Engineer: How does a binder grip strands rich in aromatic rings while also satisfying the charges and exposed backbone around them? That is the problem at this site on an Actinomycetes protein of peptidase inhibitor family I36.

The target is: MRTQSKVAKRTAVTAAAAAALIAAGLATAPTATAGNYNGCGWPRVCFYLTDSDWNNGRPTAAYQDVTSSYQDLGSKSYGANYVRNTRNDDRVYLRVHDKYSVTYYWCLPPNSTFHFSDDVRVSGIKIQTQSACPST

The starting minibinder, 72 residues long, is: MSKKERLKKYREKLYKEAVSLLSKKYEEKDKQPQVVHMKMRAFLENSKNIESEEEIKKLFIEVVEELLKGLQ

Co-folded model of the target and the binder:
């Protein structure tokens, strides 16, 4: 079984120059999980800075790398009002700050959207290969 | 500083200390860290009209004990 983080789509192989590729067993065409949700396509985790950006399906930033540590959000994602995870089997951890200046963490499951309340600011993202958030 | 202000600062201090420590521990143990935030925000709300540090602390300890059980 392969995870999304380990599978390079076969997008760069074997565009056959010239004829010779016919004899190889074909590398399978990638089966991309088709998914576009509110302007955000698989395998991206998209941020929407404002309600207007969300309402108009216009992500302001996107991330797709699986990392072992949090990536700091840039100016087009920090403090966003919405985040959408279009991945089908990878969870996303979000680092947030509340109005008391305390850092805490939220887990966003696959195929899920989160709307941040006005008194918190999201500041970091970590995409992980686990397919579910902890239940407890 | 008034008594109300001292009690507000006291419960907010407890909130900050608990969330900082426990949210990190929950993530480290692959537990749901937003539970810490949710329960500690409830602690702030449930303690806002308590007029005794002793009673605020008692409620805080109950919530923290519940959260520590969640780490097991």
């Amino acid at each position: 079984m392969r995870t999304q983080s380990k599978v390079a789509k076969r997008t760069a192989v074997t565009a056959a120059a010239a004829a010779a590729l016919i004899a190889a067993g074909l590398a399978t065409a990638p089966t991309a999980t088709a998914g576009n949700y509110n302007g955000c396509g698989w395998p991206r985790v998209c941020f929407y800075l404002t309600d207007s950006d969300w309402n108009n399906g216009r992500p302001t930033a996107a991330y797709q790398d699986v990392t072992s540590s949090y990536q700091d959000l840039g100016s087009k994602s920090y403090g966003a009002n919405y985040v959408r995870n279009t991945r089908n089997d990878d969870r996303v951890y979000l680092r947030v700050h509340d109005k008391y200046s305390v850092t805490y963490y939220w887990c966003l499951p696959p195929n899920s959207t989160f709307h941040f309340s006005d008194d918190v600011r999201v500041s970091g993202i970590k995409i992980q290969t686990q397919s579910a958030c902890p239940s407890t | 500083m008034s008594k109300k202000e001292r009690l507000k600062k006291y419960r907010e201090k407890l909130y900050k200390e608990a969330v900082s420590l426990l949210s990190k521990k929950y993530e480290e143990k692959d537990k749901q860290p937003q539970v810490v935030h949710m329960k500690m925000r409830a602690f702030l709300e449930n303690s806002k009209n308590i007029e005794s540090e002793e009673e605020i602390k008692k409620l805080f300890i109950e919530v923290v004990e519940e959260l520590l059980k969640g780490l097991q």

Analyst: The structures and outcomes here are computed predictions, and real binding may differ. The binder's first helix lies along target Y100, V102 and Y104, the following loop reaches target R91 and T136, and the second helix meets target Y93, Y104, Y105 and W106.

Engineer: Is the binder improved by E to Y at position 12 with R to M at position 41?

Analyst: It appears not; predicted binding worsens greatly. At the start, binder E12 rests against target Y100, while binder R41 forms a salt bridge with target D119 near the like-charged K99. The variant has no reliable placement, so its contacts cannot explain the loss.

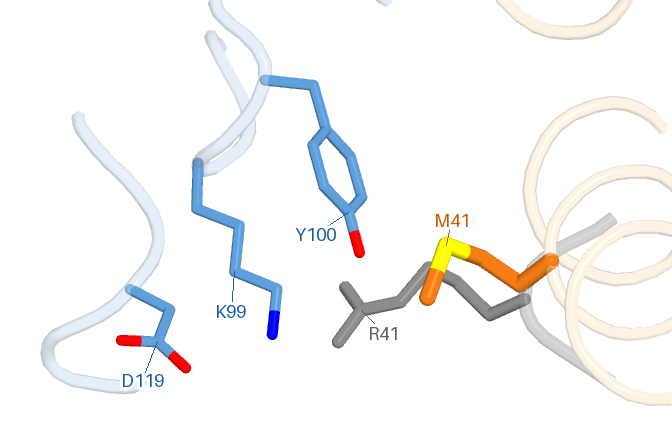
R to M at position 41, with the old side chain gray, the new one orange, and target K99, Y100 and D119 blue. Here and below, any dashes link polar atoms that lie close in one sampled model; the discussion ignores those that don't recur across predictions.

Engineer: Is binding lower or higher after E to Y at position 12 with Q to N at position 32?

Analyst: Lower, in the prediction. Binder Y12 still touches target Y100. In the loop, N32 lies against target P134 and T136 but lacks glutamine's backbone-to-backbone hydrogen bond with T136. Either substitution could be responsible.

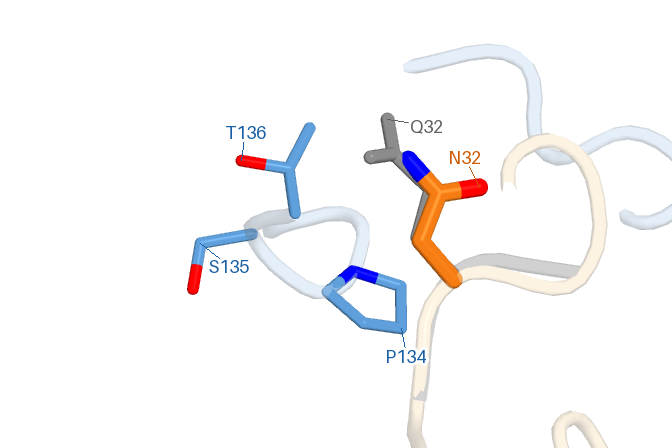
Q to N at position 32, beside target P134, S135 and T136.

Engineer: How does M to A at position 38 with E to A at position 65 stack up against the running best?

Analyst: Ahead of it on predicted binding, so both are carried forward. These positions, in the second and third helices, have no lasting target contact before or after. Alanine generally favors helices, but the contacts do not explain the gain.

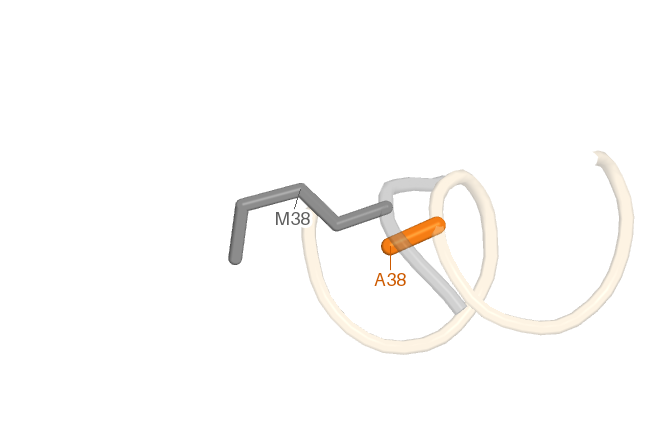
M to A at position 38, with no target residue near enough to draw.

Engineer: Does K to H at position 31 with L to T at position 44 disrupt association?

Analyst: Yes, predicted association is severely disrupted. Binder K31 only grazes target Y93, P134 and T136, whereas binder L44 leans on target Y100. Smaller, polar threonine may cover that ring poorly, but the new arrangement is uncertain and neither substitution is isolated.

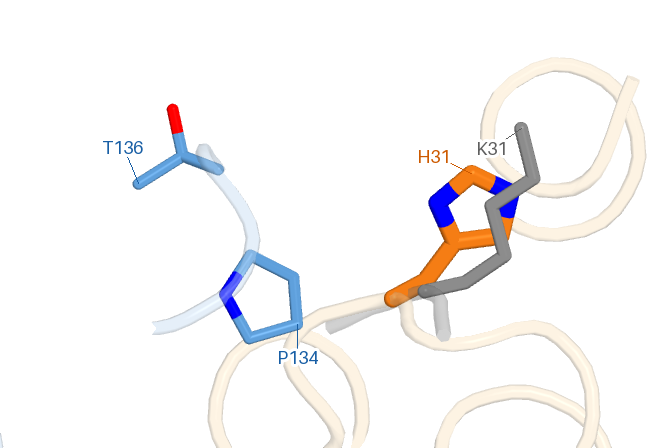
K to H at position 31, near target P134 and T136.

Engineer: Is the binder improved by S to Y at position 23 with D to F at position 30?

Analyst: It appears not; modelled binding is far worse, with no dependable complex. Binder S23 sits against target Y104 and Y105, hydrogen bonding to the latter's backbone, and binder D30 pairs with target R91. Tyrosine may crowd the strand, and phenylalanine cannot form a salt bridge.

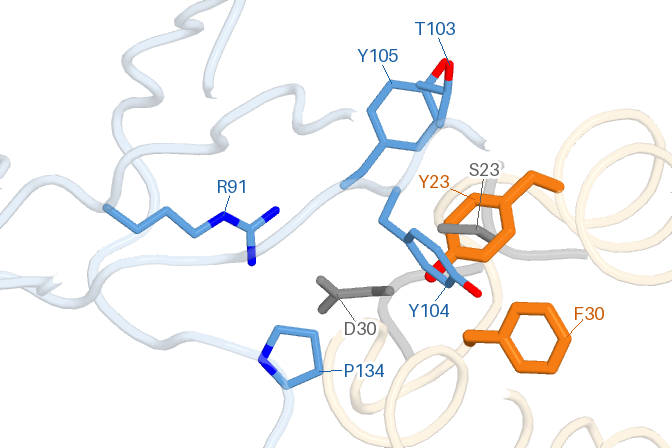
S to Y at position 23 and D to F at position 30, with target R91, Y104 and Y105.

Engineer: Is binding lower or higher after Y to K at position 15 with K to Y at position 31?

Analyst: Much lower, as computed, and the new contacts are unclear. Binder Y15, in the first helix, hydrogen bonds to target D98 and nestles against Y100 and V102. Losing its ring plausibly costs more than altering the lightly engaged position 31, though the effects cannot be separated.

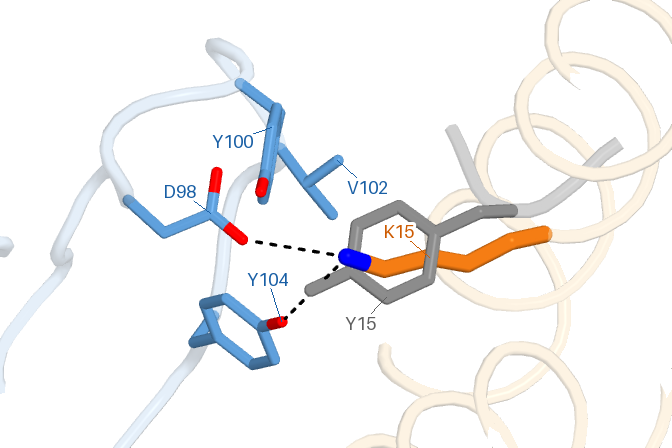
Y to K at position 15, among target D98, Y100, V102 and Y104.

Engineer: How does S to I at position 23 with Q to A at position 32 compare with the running best?

Analyst: Far behind in predicted binding, with no credible placement. In the running best, Q32 hydrogen bonds to the backbone of target P134, S135 and T136, and S23 to that of target Y105. Neither new side chain can hydrogen bond, and branched isoleucine may be too bulky beside the strand.

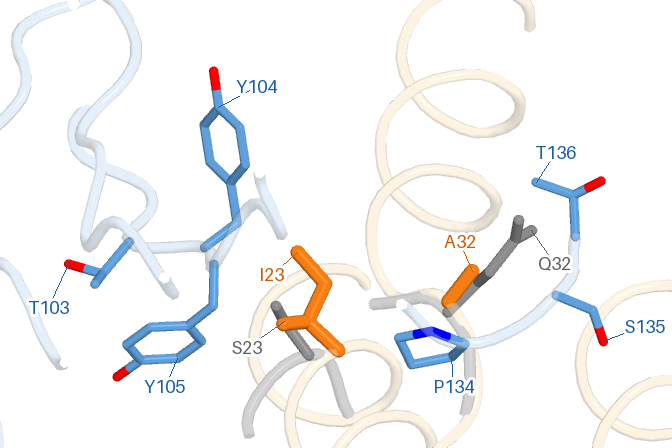
Q to A at position 32 and S to I at position 23, with target Y104, Y105, P134 and T136.

Engineer: Does K to V at position 24 with Q to V at position 34 disrupt association?

Analyst: Yes, it is predicted to suffer badly. Binder K24 touches target Y105 despite the nearby positive K126, and binder Q34 touches target W106. Valine is shorter and less suited to helices, which may matter, but the variant's position is too uncertain to tell.

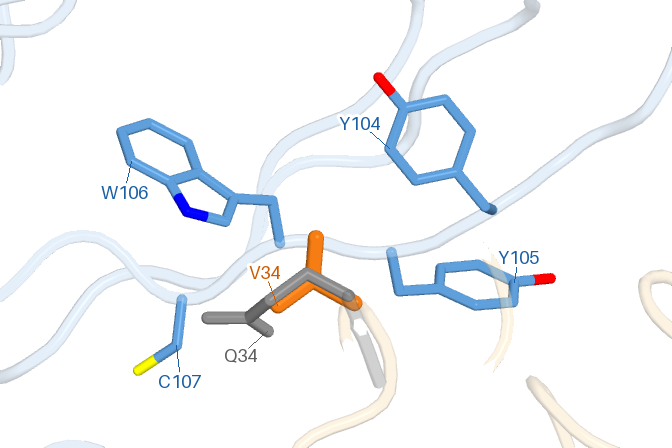
Q to V at position 34, beside target Y105, W106 and C107.

Engineer: Is the binder improved by Y to F at position 15 with Q to A at position 32?

Analyst: It appears not; predicted binding hardly changes, and neither is kept. Binder F15 retains target Y100 and V102 without bonding to D98, and binder A32 touches target P134 and T136 without hydrogen bonds. Binder V35 gains contact with target T136, while binder R41 loses target Y100. The lost bonds seem dispensable here, which points toward isoleucine 23 in the earlier pairing with A32.

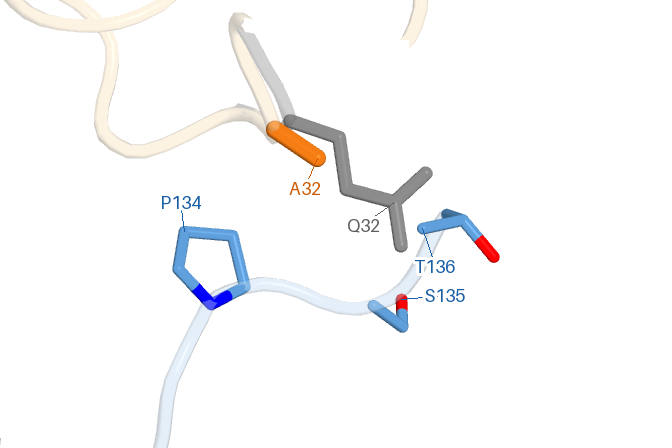
Q to A at position 32, near target P134, S135 and T136.

Engineer: Is binding lower or higher after E to V at position 12 with Y to W at position 15?

Analyst: Much lower, by prediction. Binder V12 still meets target Y100. Binder W15 lies against target D98, Y100 and V102 without the hydrogen bond, and binder R41 leaves target Y100. The preceding variant tolerates those same losses, so tryptophan's bulk or valine's poor helix preference may be the cause.

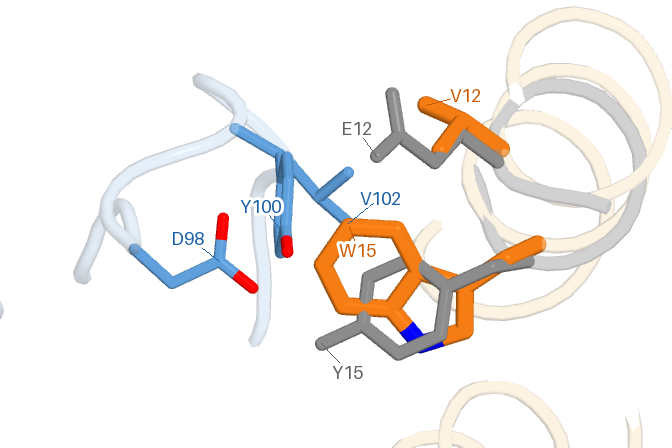
Y to W at position 15 and E to V at position 12, with target D98, Y100 and V102.

Engineer: How does Q to T at position 32 alone stack up against the running best?

Analyst: Far behind it in modelled binding. Threonine still hydrogen bonds to the backbone of target P134, S135 and T136, but packs only against T136 and loses the backbone-to-backbone bond. The level variant with alanine lacks that bond too, so perhaps threonine's branching strains the loop.

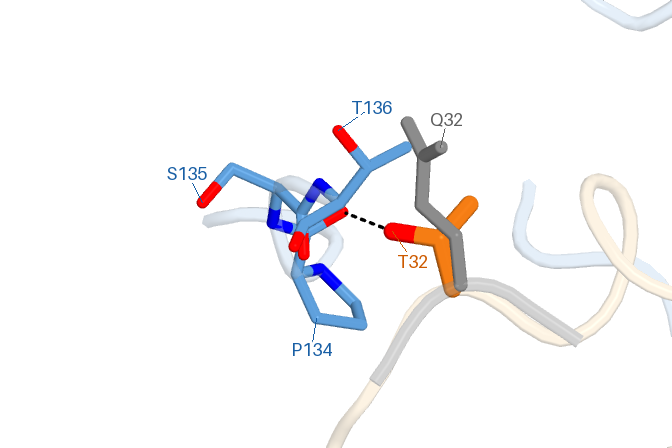
Q to T at position 32, alongside target P134, S135 and T136.

Engineer: Does Y to T at position 15 with E to G at position 27 disrupt association?

Analyst: Yes, predicted association falls sharply, leaving no trustworthy arrangement. Binder E27 hydrogen bonds to target Y70, rests on Y70 and Y93, and forms a salt bridge with K126. Glycine has no side chain for this, and threonine cannot supply the ring at position 15. Either loss could matter.

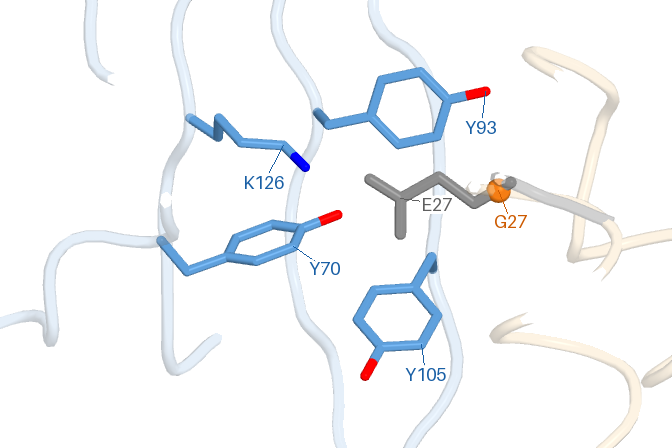
E to G at position 27, overlaid on the earlier design's pose, with target Y70, Y93, Y105 and K126.

Engineer: Is the binder improved by S to T at position 20 with Q to N at position 32?

Analyst: It appears not; expected binding is about the same, and the running best stands. Both residues at position 20 just brush target V102 and T103. Binder N32 gives up the hydrogen bonds and touches only target P134, while binder V35 reaches target T136, possibly compensating.

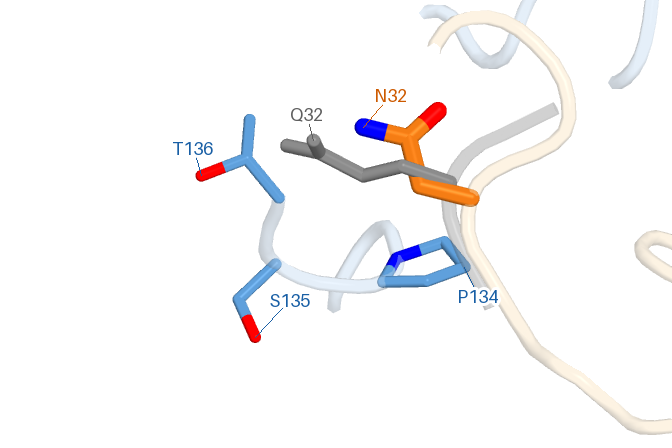
Q to N at position 32, with target P134, S135 and T136.

Engineer: Is binding lower or higher after Q to M at position 32?

Analyst: Higher, as predicted, and M32 joins the running best. It packs against target P134 and T136 and keeps the backbone-to-backbone bond with T136. Binder S20 and Q34 also gain hydrogen bonds to the backbone of target T103 and C107, respectively. A flexible, unbranched, nonpolar side chain may let the loop and adjoining helices settle better.

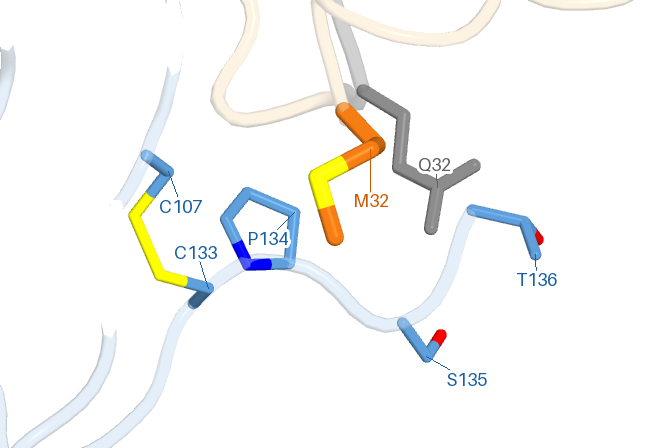
Q to M at position 32, near target C107, C133, P134, S135 and T136.

Engineer: How does E to S at position 17 with R to M at position 41 compare with the running best?

Analyst: Ahead of it in computed binding, and both are kept. Position 17 has no lasting target contact either way. Binder M41 preserves arginine's packing against target Y100 without placing a positive charge near target K99. Here arginine has no salt bridge to target D119 to lose, unlike in the first variant. That may explain the contrast, but the partner substitutions also differ.

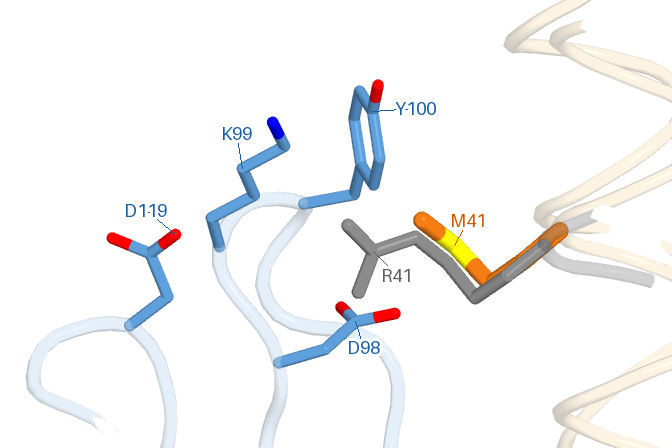
R to M at position 41, beside target D98, K99, Y100 and D119.

Engineer: Does Y to F at position 15 with K to E at position 31 disrupt association?

Analyst: Yes, heavily in the prediction, with no clear binding geometry. In the running best, Y15 bonds to target D98 and K31 rests on target T136. Phenylalanine is tolerated in an earlier variant, so the charge reversal is the likelier cause, though the background has changed.

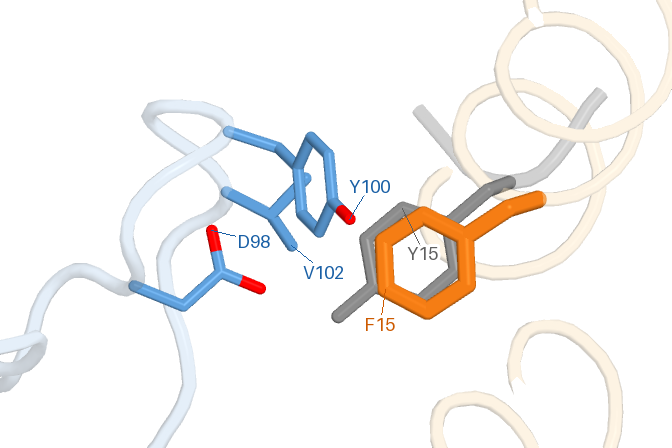
Y to F at position 15, with target D98, Y100 and V102.

Engineer: Is the binder improved by H to N at position 37?

Analyst: It appears not; predicted binding worsens. Binder H37, in the second helix, touches target Y104 and hydrogen bonds to target D98. Asparagine keeps the packing but loses the bond, probably because its reach is shorter.

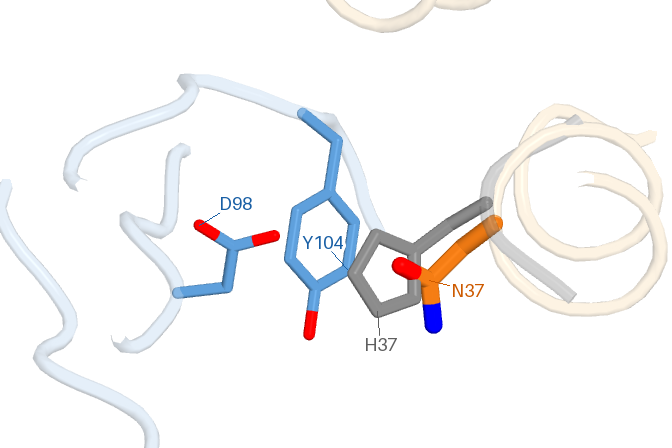
H to N at position 37, near target D98 and Y104.

Engineer: Is binding lower or higher after Q to Y at position 34?

Analyst: Lower, as modelled. Glutamine and tyrosine both lie against target W106, so the contacts leave the drop unexplained. An aromatic neighbor does not necessarily call for another ring.

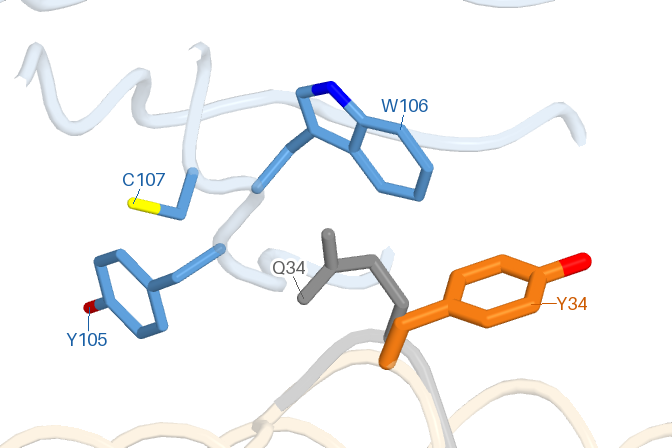
Q to Y at position 34, beside target Y105, W106 and C107.

Engineer: Which design is best overall?

Analyst: The one carrying E to S at position 17, Q to M at position 32, M to A at position 38, R to M at position 41 and E to A at position 65. Its predicted binding is far better than the start's, and its interface is modelled with confidence.

Its sequence is: MSKKERLKKYREKLYKSAVSLLSKKYEEKDKMPQVVHAKMMAFLENSKNIESEEEIKKLFIEVVAELLKGLQ

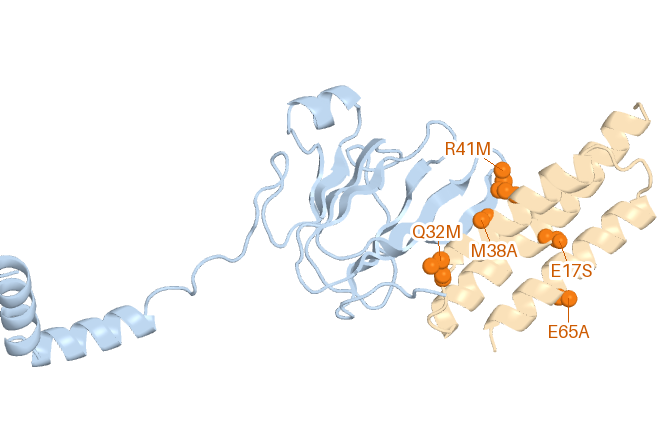
The final complex, with the target pale blue, the binder pale orange and side chains that differ from the start as orange spheres.

Engineer: What does this target want from a binder?

Analyst: The predictions favor broad coverage of its rings, held in place by polar contacts. Binder E12, Y15, K16, M41 and L44 surround target Y100, binder V19 meets target V102, and binder P33 covers target Y93 and Y105. Position 15 seems to suit a ring of tyrosine's size, and position 41 can take an uncharged side chain near target K99.

For polar contacts, they favor small S23 against the backbone of target Y105, acidic E27 and D30 facing target K126 and R91, and H37 reaching target D98. Methionine is preferred at position 32, beside the target's tail, and glutamine at position 34, against target W106.

Single substitutions argue against threonine at 32, asparagine at 37 and tyrosine at 34. Less certainly, because the evidence comes from pairs, the predictions favor avoiding bulk at 23, tryptophan or nonaromatic residues at 15, removal of the acids at 27 and 30, and replacement of binder E12, K24, K31 or L44.